Scientist: What stands out on this target is an aspartate at the end of a greasy strand, a negative charge beside isoleucine and phenylalanine. The protein is a PaaX family transcriptional regulator from an unclassified Parcubacteria group, and the binder is a small helix-and-strand protein.
Target: MTKEGEKVLRKWELADYSLRKPKKWDGKWRMIIFDIPEKKRKVRKQISTLFNQAGLHRLQDSVWVYPYDCEDIIGLLKTDFGIGKDLLYVIANEIENDKHLRSEFGLLNS
Starting binder: SRARRDRARRLALKALRALYDYSGGEIRNVRIEPGPFNDVRVVADTSEEYGPPLSFAEIERSVDAQLDEIFARQ

Here is the predicted structure of the unmutated complex.
């Protein structure tokens, strides 16, 4: 991650940036995948802290899930701050047996 | 470029593997589109309307075919 990317992540943490929560969930899951080498563990930890603060759920190492649109954040990270070559955004239109995920986000009976 | 294609492939398959394992193998369609950030967007469909579940080998071949098409245009 570049020094410019570190500045953006720090600015986002200081501003307590939050993702939009629409009134109604569209039933889709958003996934963010990154592939940062183990030797850059500090960068991975900074991203993990940011995603935890934003309310994303970690499905496994380097794979994060959120029920709402977070494309604006991904766009900012990809275009302005040199982190985007290590990130991919995936939309899962439906996930079978997603009860545990829905519970994590308070979406039971959604 | 080939480097961009290979990176997109690696990341897409990592995400799809995680979804595949979490969903119990219920991925039935995968669509890859050019993304708004000089990258790709991956859409996975698990609804029964998309037919029978794909094996992960079928998912890999679908990803490869779609990435080849996208990056051949560039």
């Amino acid at each position: 991650m570049t020094k410019e990317g570190e500045k953006v992540l720090r600015k986002w943490e200081l501003a307590d940036y939050s993702l939009r929560k629409p009134k109604k969930w569209d039933g889709k899951w958003r996934m963010i995948i990154f592939d940062i080498p183990e030797k850059k563990r500090k960068v991975r930890k900074q991203i993990s802290t940011l995603f935890n603060q934003a309310g994303l759920h970690r499905l496994q190492d380097s794979v994060w899930v959120y029920p709402y649109d977070c494309e604006d954040i991904i766009g900012l990270l990809k275009t302005d701050f040199g982190i985007g070559k290590d990130l991919l955004y995936v939309i899962a239109n439906e996930i079978e047996n997603d009860k545990h995920l829905r519970s994590e986000f308070g979406l039971l009976n959604s | 470029s080939r480097a961009r294609r290979d990176r997109a492939r690696r990341l897409a398959l990592k995400a799809l593997r995680a979804l595949y394992d979490y969903s119990g193998g219920e991925i039935r369609n995968v669509r890859i589109e050019p993304g708004p950030f000089n990258d790709v967007r991956v859409v996975a469909d698990t609804s029964e309307e998309y037919g029978p579940p794909l094996s992960f080998a079928e998912i890999e071949r679908s990803v490869d075919a779609q990435l080849d098409e996208i990056f051949a245009r560039q």
How does the binder meet that aspartate?

Colleague: It is the target's Asp35, and the binder's first helix reaches it with Arg10 and Lys14, both forming salt bridges. Further along, the helix lays Leu11, Ala15 and Leu19 over the target's greasy strands. The binder's second strand pairs with target strand 87-92, and its Arg41 meets the target's Glu71. All of this, structures and verdicts alike, is a computer model's opinion of the interface; nothing has been measured in a lab.

Scientist: Take the helix first. One variant has Arg10 to Asn, Leu11 to Tyr and Lys14 to Glu, plus Val42 to Met on the second strand. What happens?

Colleague: It ranks worse, so the start remains the running best. Arg10 and Lys14 held Asp35, Leu11 lay against Asp35 and Leu88, and Val42 covered Val90. The model finds no reliable placement for the variant, so its new contacts can't be read. A likely factor is charge: Glu14 would repel Asp35, though the swaps came together.

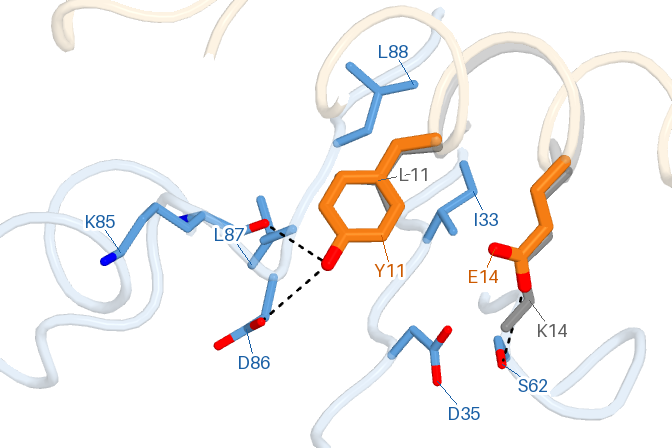
Leu11 to Tyr and Lys14 to Glu, old side chains gray and new ones orange, near the target's Asp35, Ile33 and Leu88 in blue. The close-ups each come from a single predicted structure, whose polar contacts are dashed; only those that persist from model to model count as bonds in the text.

Scientist: Now Glu26 to Asn in a loop, Asp39 to Leu and Val42 to Ile on the second strand, and Thr46 to Tyr in the loop after it?

Colleague: Predicted binding is weaker, and the running best stands. Before, Glu26 touched Glu96, Asp39 paired with Lys78, Val42 sat on Val90, and Thr46 hydrogen-bonded to the backbone of Glu94. Again no trustworthy pose emerges. Leucine can't replace Asp39's charge opposite Lys78, which may contribute, but no single swap can be blamed.

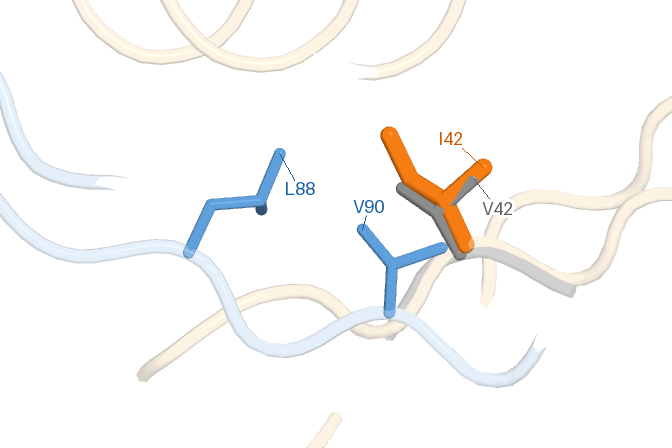
Val42 to Ile, with the target's Leu88 and Val90.

Scientist: Keep two of those positions but change the residues: Glu26 to Met and Asp39 to Tyr.

Colleague: The calculation sees practically no difference, and neither swap is carried forward. Met26 still touches Glu96. Tyr39 gives up the salt bridge with Lys78 but lies against Ile74 and Lys78. Perhaps the tyrosine's added contact offsets the lost charge pair.

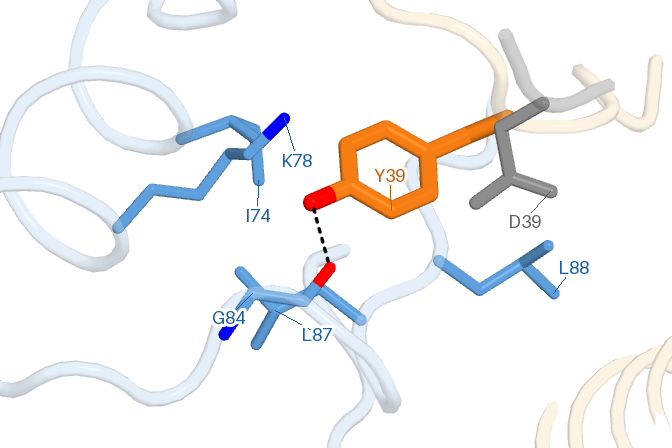
Asp39 to Tyr, with the target's Ile74 and Lys78.

Scientist: Back to the helix: Leu11 to Phe, Ala18 to Gln and Ser23 to Asp, along with Phe37 to Met in the loop before the second strand.

Colleague: This variant is disfavored by the calculation, and the running best is unchanged. Leu11 had covered Asp35 and Leu88, Ala18 had met Val63, and Phe37 had spanned Gly75, Lys78 and Thr79. Ser23 only grazed Glu96. The complex can't be placed with confidence; one plausible cost is Asp23, a negative charge put near Glu96.

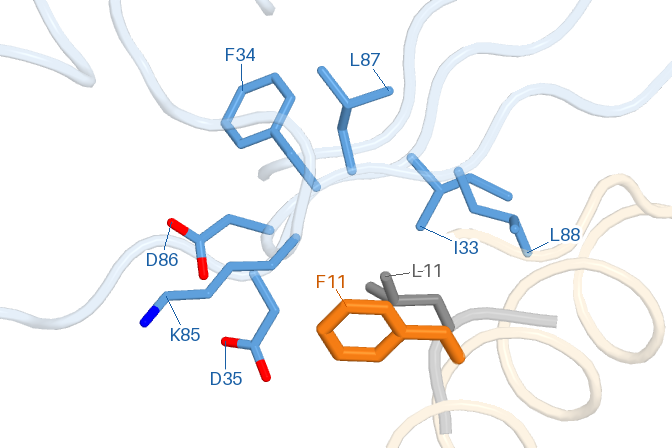
Leu11 to Phe, with the target's Asp35, Phe34 and Leu88.

Scientist: What about the strands? Ile32 to Val and Gly35 to Ser on the first, Ala44 to Tyr on the second, and Glu48 to Ser in a loop.

Colleague: It ranks better, and all four swaps enter the running best. Ser35 gains a hydrogen bond to Glu71. Tyr44 keeps its backbone pairing with Ile91 and Asn93, and its side chain now covers Ala92 and Ile95 and hydrogen-bonds to the backbone of Glu94. Residues 32 and 48 touch nothing before or after. The new contacts at 35 and 44 probably help, but the gain can't be divided among the swaps.

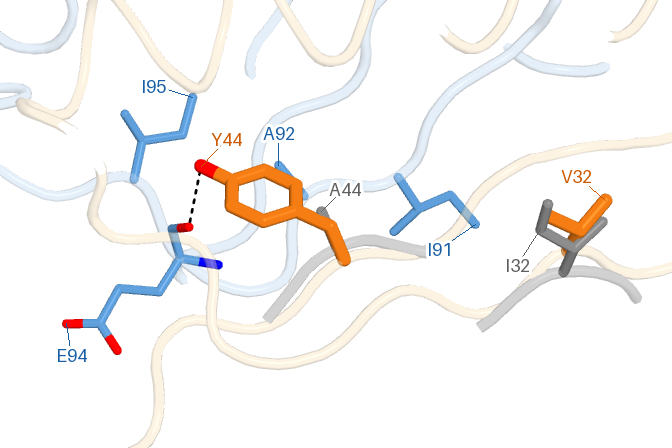
Ala44 to Tyr and Ile32 to Val, with the target's Ile91, Ala92, Glu94 and Ile95.

Scientist: Position 35 again, alone: Ser35 to Phe.

Colleague: Predicted affinity is much lower, and serine stays. Phe35 loses the hydrogen bond to Glu71 and rests on Tyr89 instead, while neighboring Phe37 also loses Glu71. With only one swap, the result belongs to this position: a large greasy ring seems a poor exchange for a small polar group beside an acid.

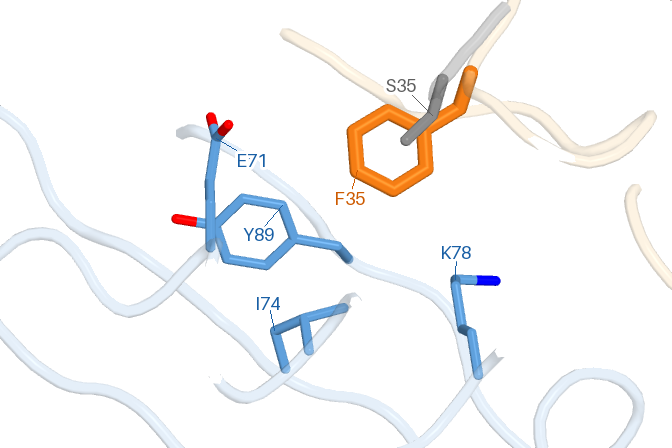
Ser35 to Phe, with the target's Glu71 and Tyr89.

Scientist: And Val43 to His, in the middle of the second strand?

Colleague: That swap is expected to hurt, so Val43 is retained. The contacts don't explain why, since valine and histidine both sit against Ile91. At most, one can infer that a more polar ring suits isoleucine less well.

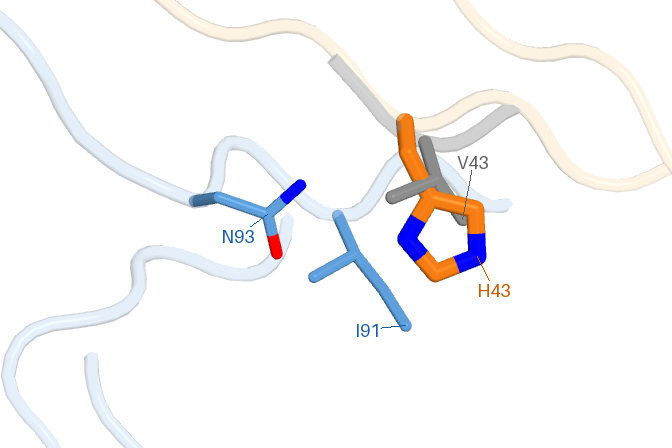
Val43 to His, with the target's Ile91 and Asn93.

Scientist: Next, Arg7 to Gln and Leu11 to Ile on the helix, Glu26 to Asn in the loop, and Ser35 to Ile.

Colleague: It ranks far worse and is dropped. Arg7 had lain along Lys85, Leu11 had covered a patch from Phe34 to Leu88, Glu26 had touched Glu96, and Ser35 had bonded to Glu71. The model offers no dependable pose. Isoleucine at 35 can't make that side-chain hydrogen bond, a probable part of the loss, but the other swaps may matter too.

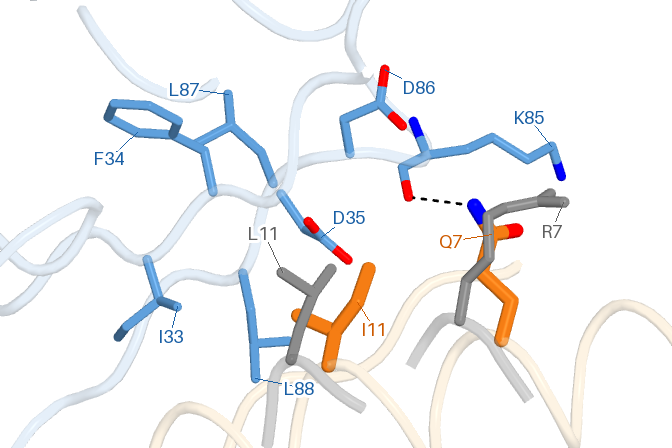
Leu11 to Ile and Arg7 to Gln, with the target's Asp35, Lys85 and Leu88.

Scientist: Arg10 to Lys, by itself? The charge is the same.

Colleague: It is favored by the calculation, and Lys10 joins the running best. The salt bridge with Asp35 survives, and the lysine also lies against that residue. Keeping the positive charge fits the result, though such a small change in contacts doesn't fully explain the improvement.

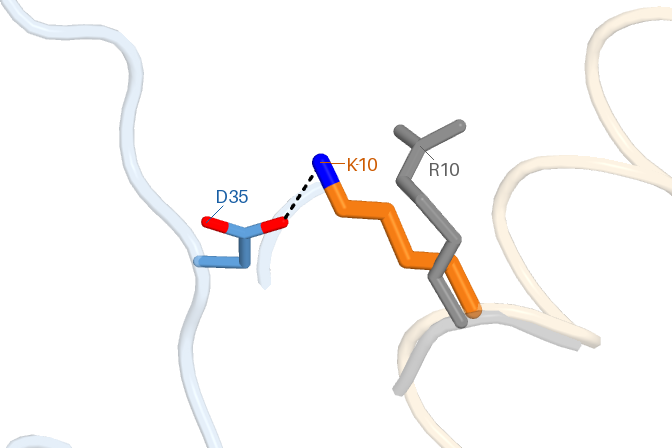
Arg10 to Lys, with the target's Asp35.

Scientist: Try bulk: Ala12 to Trp and Ala15 to Phe on the helix, Val43 to Trp on the strand, with Asp45 to Gln in the loop beyond.

Colleague: Predicted binding is far weaker, so none of it is kept. The helix does gain contact: Trp12 covers Leu88 and Val90, where alanine only brushed Leu88, and Phe15 adds Met31 and Val90 to Ile33. But Trp43 loses Ile91, Gln45 loses its hydrogen bond to Asn93, and unchanged Ser35 loses Glu71. The bulky helix residues may be fitting at the strand's expense.

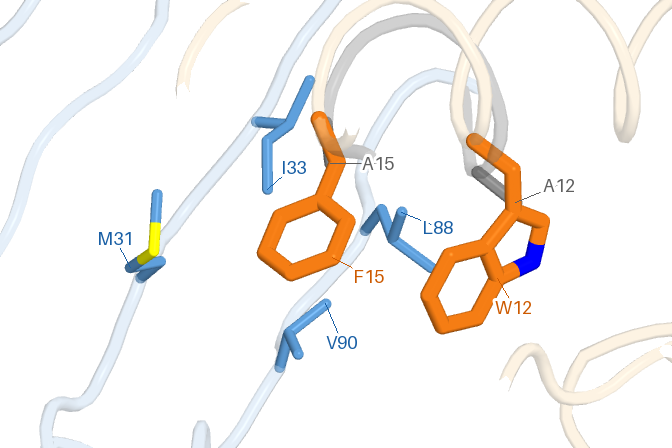
Ala15 to Phe and Ala12 to Trp, with the target's Met31, Ile33, Leu88 and Val90.

Scientist: Something milder: Leu11 to Phe, Ala12 to Val, Phe37 to Tyr and, in the loop after the second strand, Ser47 to Thr.

Colleague: It still ranks far worse, and the running best holds. Phe11 loses Ile33 and Phe34 while reaching Lys85. Val12 gains Leu88 and Thr47 gains Glu94. Tyr37 keeps Glu71 and Ile74 but loses Asp72 and its backbone hydrogen bond to Lys78. Elsewhere, Ala18 and Tyr22 let go of Val63 and Ile95. Added size again brings local contacts without a better whole, and the swaps can't be separated.

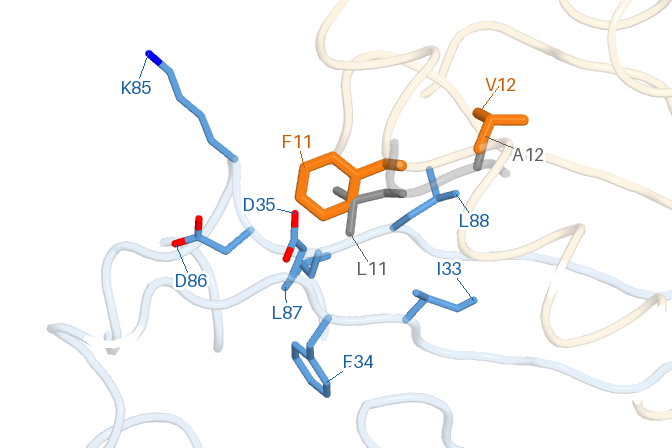
Leu11 to Phe and Ala12 to Val, with the target's Ile33, Phe34, Lys85 and Leu88.

Scientist: Then Phe37 to Ile, alone.

Colleague: Predicted affinity is lower, and phenylalanine remains. Ile37 still touches Glu71 and Ile74 and keeps the backbone hydrogen bond to Lys78, but it loses Asp72. The smaller, non-aromatic side chain presumably covers less of this helical corner.

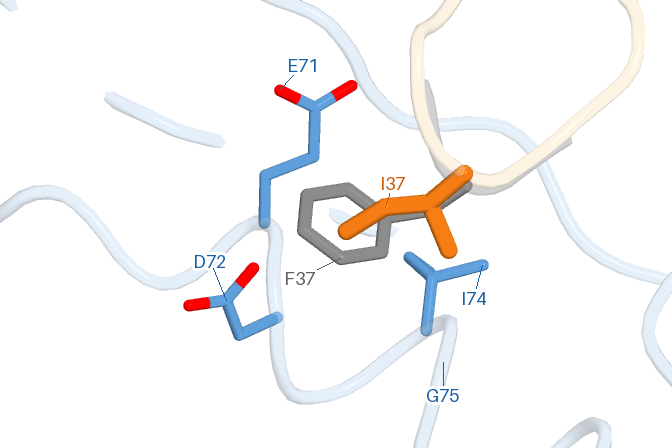
Phe37 to Ile, with the target's Glu71, Asp72 and Ile74.

Scientist: Ala15 to Ile on the helix, paired with Ser35 to Met?

Colleague: The pair is expected to hurt badly, and it isn't carried forward. Ala15 had fitted against Ile33, and Ser35 had held Glu71. No convincing pose is available to show what replaces them. Losing serine's polar group is a reasonable suspect, but extra bulk at 15 can't be excluded.

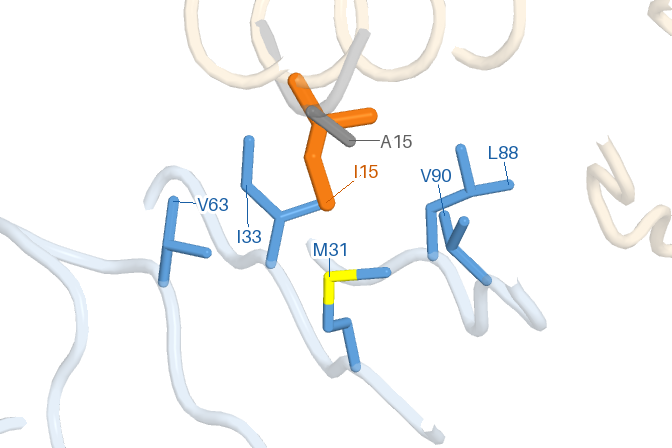
Ala15 to Ile, with the target's Met31, Ile33 and Val90.

Scientist: Arg41 to Gln, on the second strand, facing Glu71?

Colleague: It is strongly disfavored. The arginine stays: it forms a salt bridge with Glu71 and covers Tyr89 and Ile91, whereas Gln41 merely skims Leu88 and Tyr89. Ser35 loses its bond to Glu71 as well. This is a lone swap, and the missing positive charge is the likeliest reason.

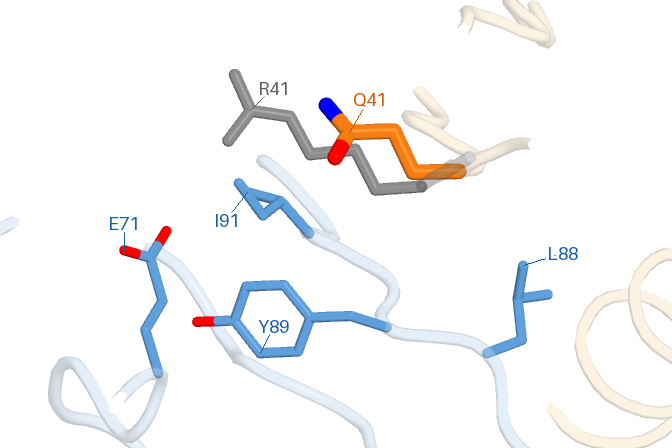
Arg41 to Gln, with the target's Glu71, Tyr89 and Ile91.

Scientist: Now Lys10 back to Arg, together with Leu19 to Lys on the helix.

Colleague: The variant ranks far worse, leaving the running best as it was. Arg10 retains the salt bridge with Asp35. Lys19 gives up Met31 and Ile95 for a salt bridge with Glu96. A charged side chain probably serves poorly where leucine met greasy residues, though Arg10 may share the blame.

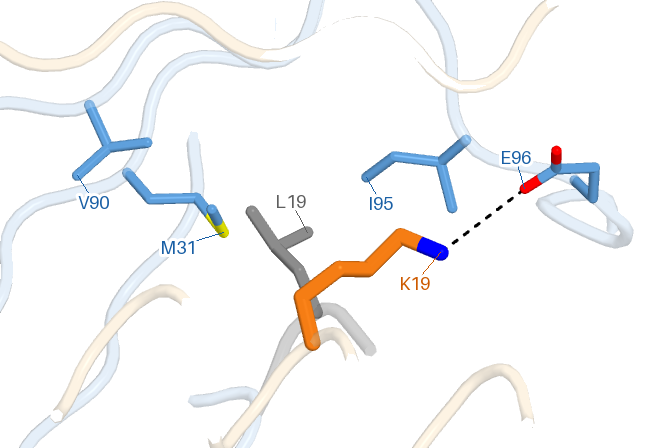
Leu19 to Lys, with the target's Met31, Ile95 and Glu96.

Scientist: And Ser35 to Gln with Arg41 to Leu?

Colleague: Predicted binding drops sharply, and both original residues stay. Each had been engaging Glu71, serine through a hydrogen bond and arginine through a salt bridge. The variant's pose is too uncertain to read. Leucine has no charge to offer Glu71, which is consistent with the Gln41 result.

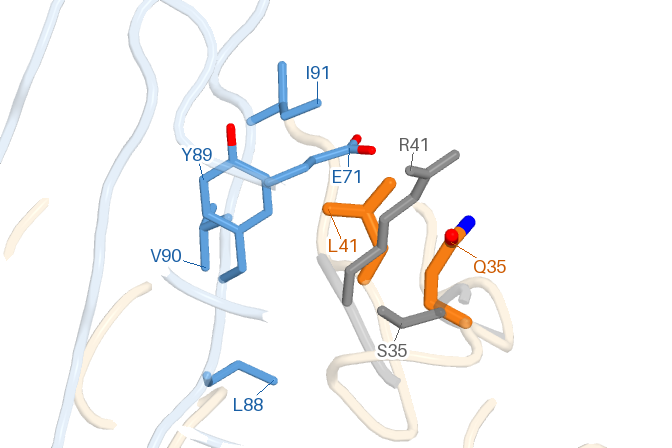
Arg41 to Leu and Ser35 to Gln, with the target's Glu71 and Tyr89.

Scientist: Two loop swaps, then: Glu26 to Gln and Tyr50 to His.

Colleague: Predicted affinity is higher, and both are carried forward. Glu26 had touched Glu96; Gln26 makes no steady contact, and residue 50 makes none before or after. Removing one of two facing negative charges may ease repulsion, but His50 can't be ruled out as a contributor. Elsewhere, Tyr44 gains Met31 and Val90, while Leu11 loses Phe34, Leu87 and Leu88.

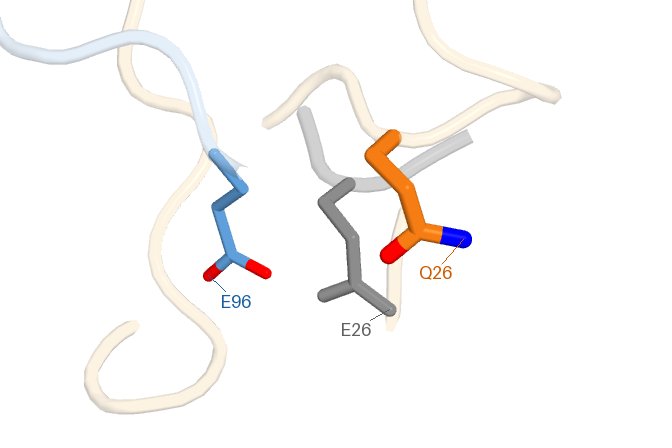
Glu26 to Gln, with the target's Glu96.

Scientist: Leu19 to Ala and Phe37 to Leu?

Colleague: It ranks far worse, and neither is adopted. Ala19 no longer reaches Met31. Leu37 keeps Glu71 and Ile74 and gains a backbone hydrogen bond to Lys78, but loses Asp72 and Gly75. Both swaps shrink a greasy side chain, so lost coverage is a fair inference for the pair.

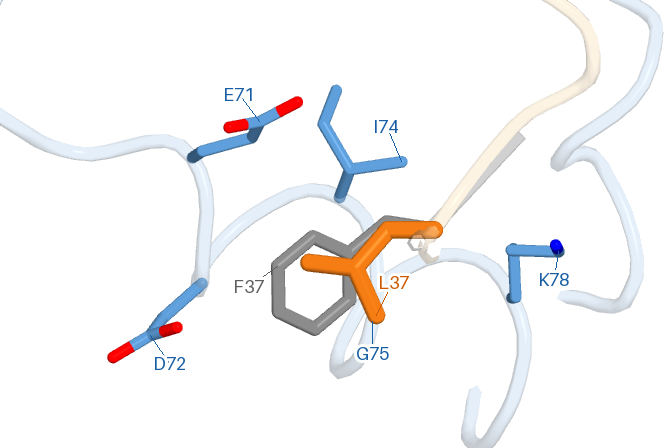
Phe37 to Leu, with the target's Glu71, Asp72, Ile74 and Gly75.

Scientist: Ser35 to Gly, Asn38 to Pro and Val42 to Leu on the strands, and Thr46 to Val in the loop?

Colleague: The calculation disfavors this heavily, and the running best stays put. The whole pose shifts. Gone are Ser35's bond to Glu71, Asn38's hydrogen bonds to the backbone of Gly84 and Leu87, and Thr46's hydrogen bonds to Glu94. Leu42 loses its backbone pairing with Tyr89 and Ile91. The new side chains at 35, 38 and 46 can't form hydrogen bonds, which probably matters, but the shares are unknown.

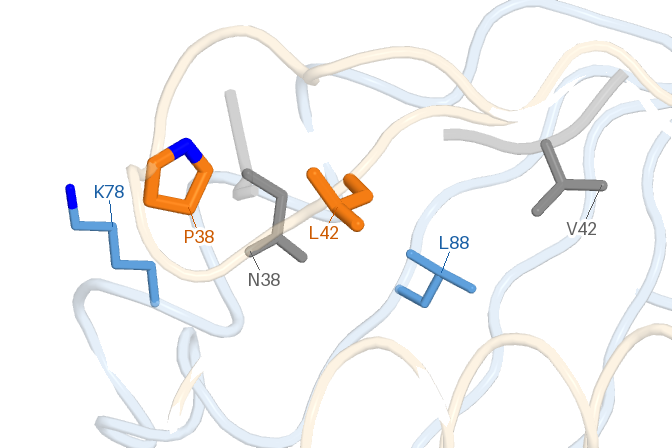
Val42 to Leu and Asn38 to Pro, with the old binder laid onto the new pose and the target's Lys78 and Leu88.

Scientist: So which design comes out on top overall?

Colleague: The one carrying Lys10, Gln26, Val32, Ser35, Tyr44, Ser48 and His50. It ranks far better than the start, with a confidently predicted interface.
Final binder: SRARRDRARKLALKALRALYDYSGGQIRNVRVEPSPFNDVRVVYDTSSEHGPPLSFAEIERSVDAQLDEIFARQ

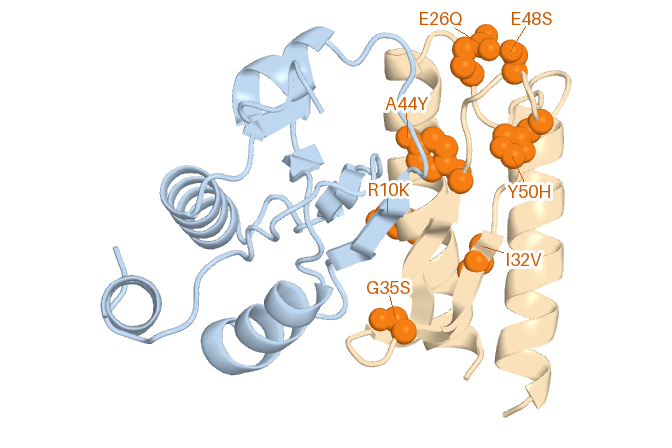
The whole final complex, target pale blue and binder pale orange, with side chains that differ from the start as orange spheres.

Scientist: What does this target want from a binder, then?

Colleague: The predictions favor positive charge facing its acids. Arg41 opposite Glu71 has the clearest support, since its loss alone hurts badly. Lysine at 10 is preferred to arginine for Asp35, and Lys14 also pairs with that residue.

Beside Arg41, position 35 favors a small polar serine; phenylalanine alone fails there, and every other replacement fails in company. Position 37 favors phenylalanine against Glu71, Asp72, Ile74 and Gly75, with isoleucine alone ranking worse.

Along the strand, the favored pattern is Val42 and Val43 against Leu88, Val90 and Ile91, backbone pairing with residues 89 to 93, and probably Tyr44 over Met31 and Ala92. Asn38 and Thr46 seem to add useful hydrogen bonds. On the helix, Leu19 suits Met31 and small Ala15 suits Ile33, though both were tested only in combinations.

Things to avoid are extra negative charge near Asp35 or Glu96, greasy bulk at 35, and large residues added to the helix merely to gain contacts. The evidence on helix bulk and on Glu96 comes from combined swaps, so hold those lessons more loosely.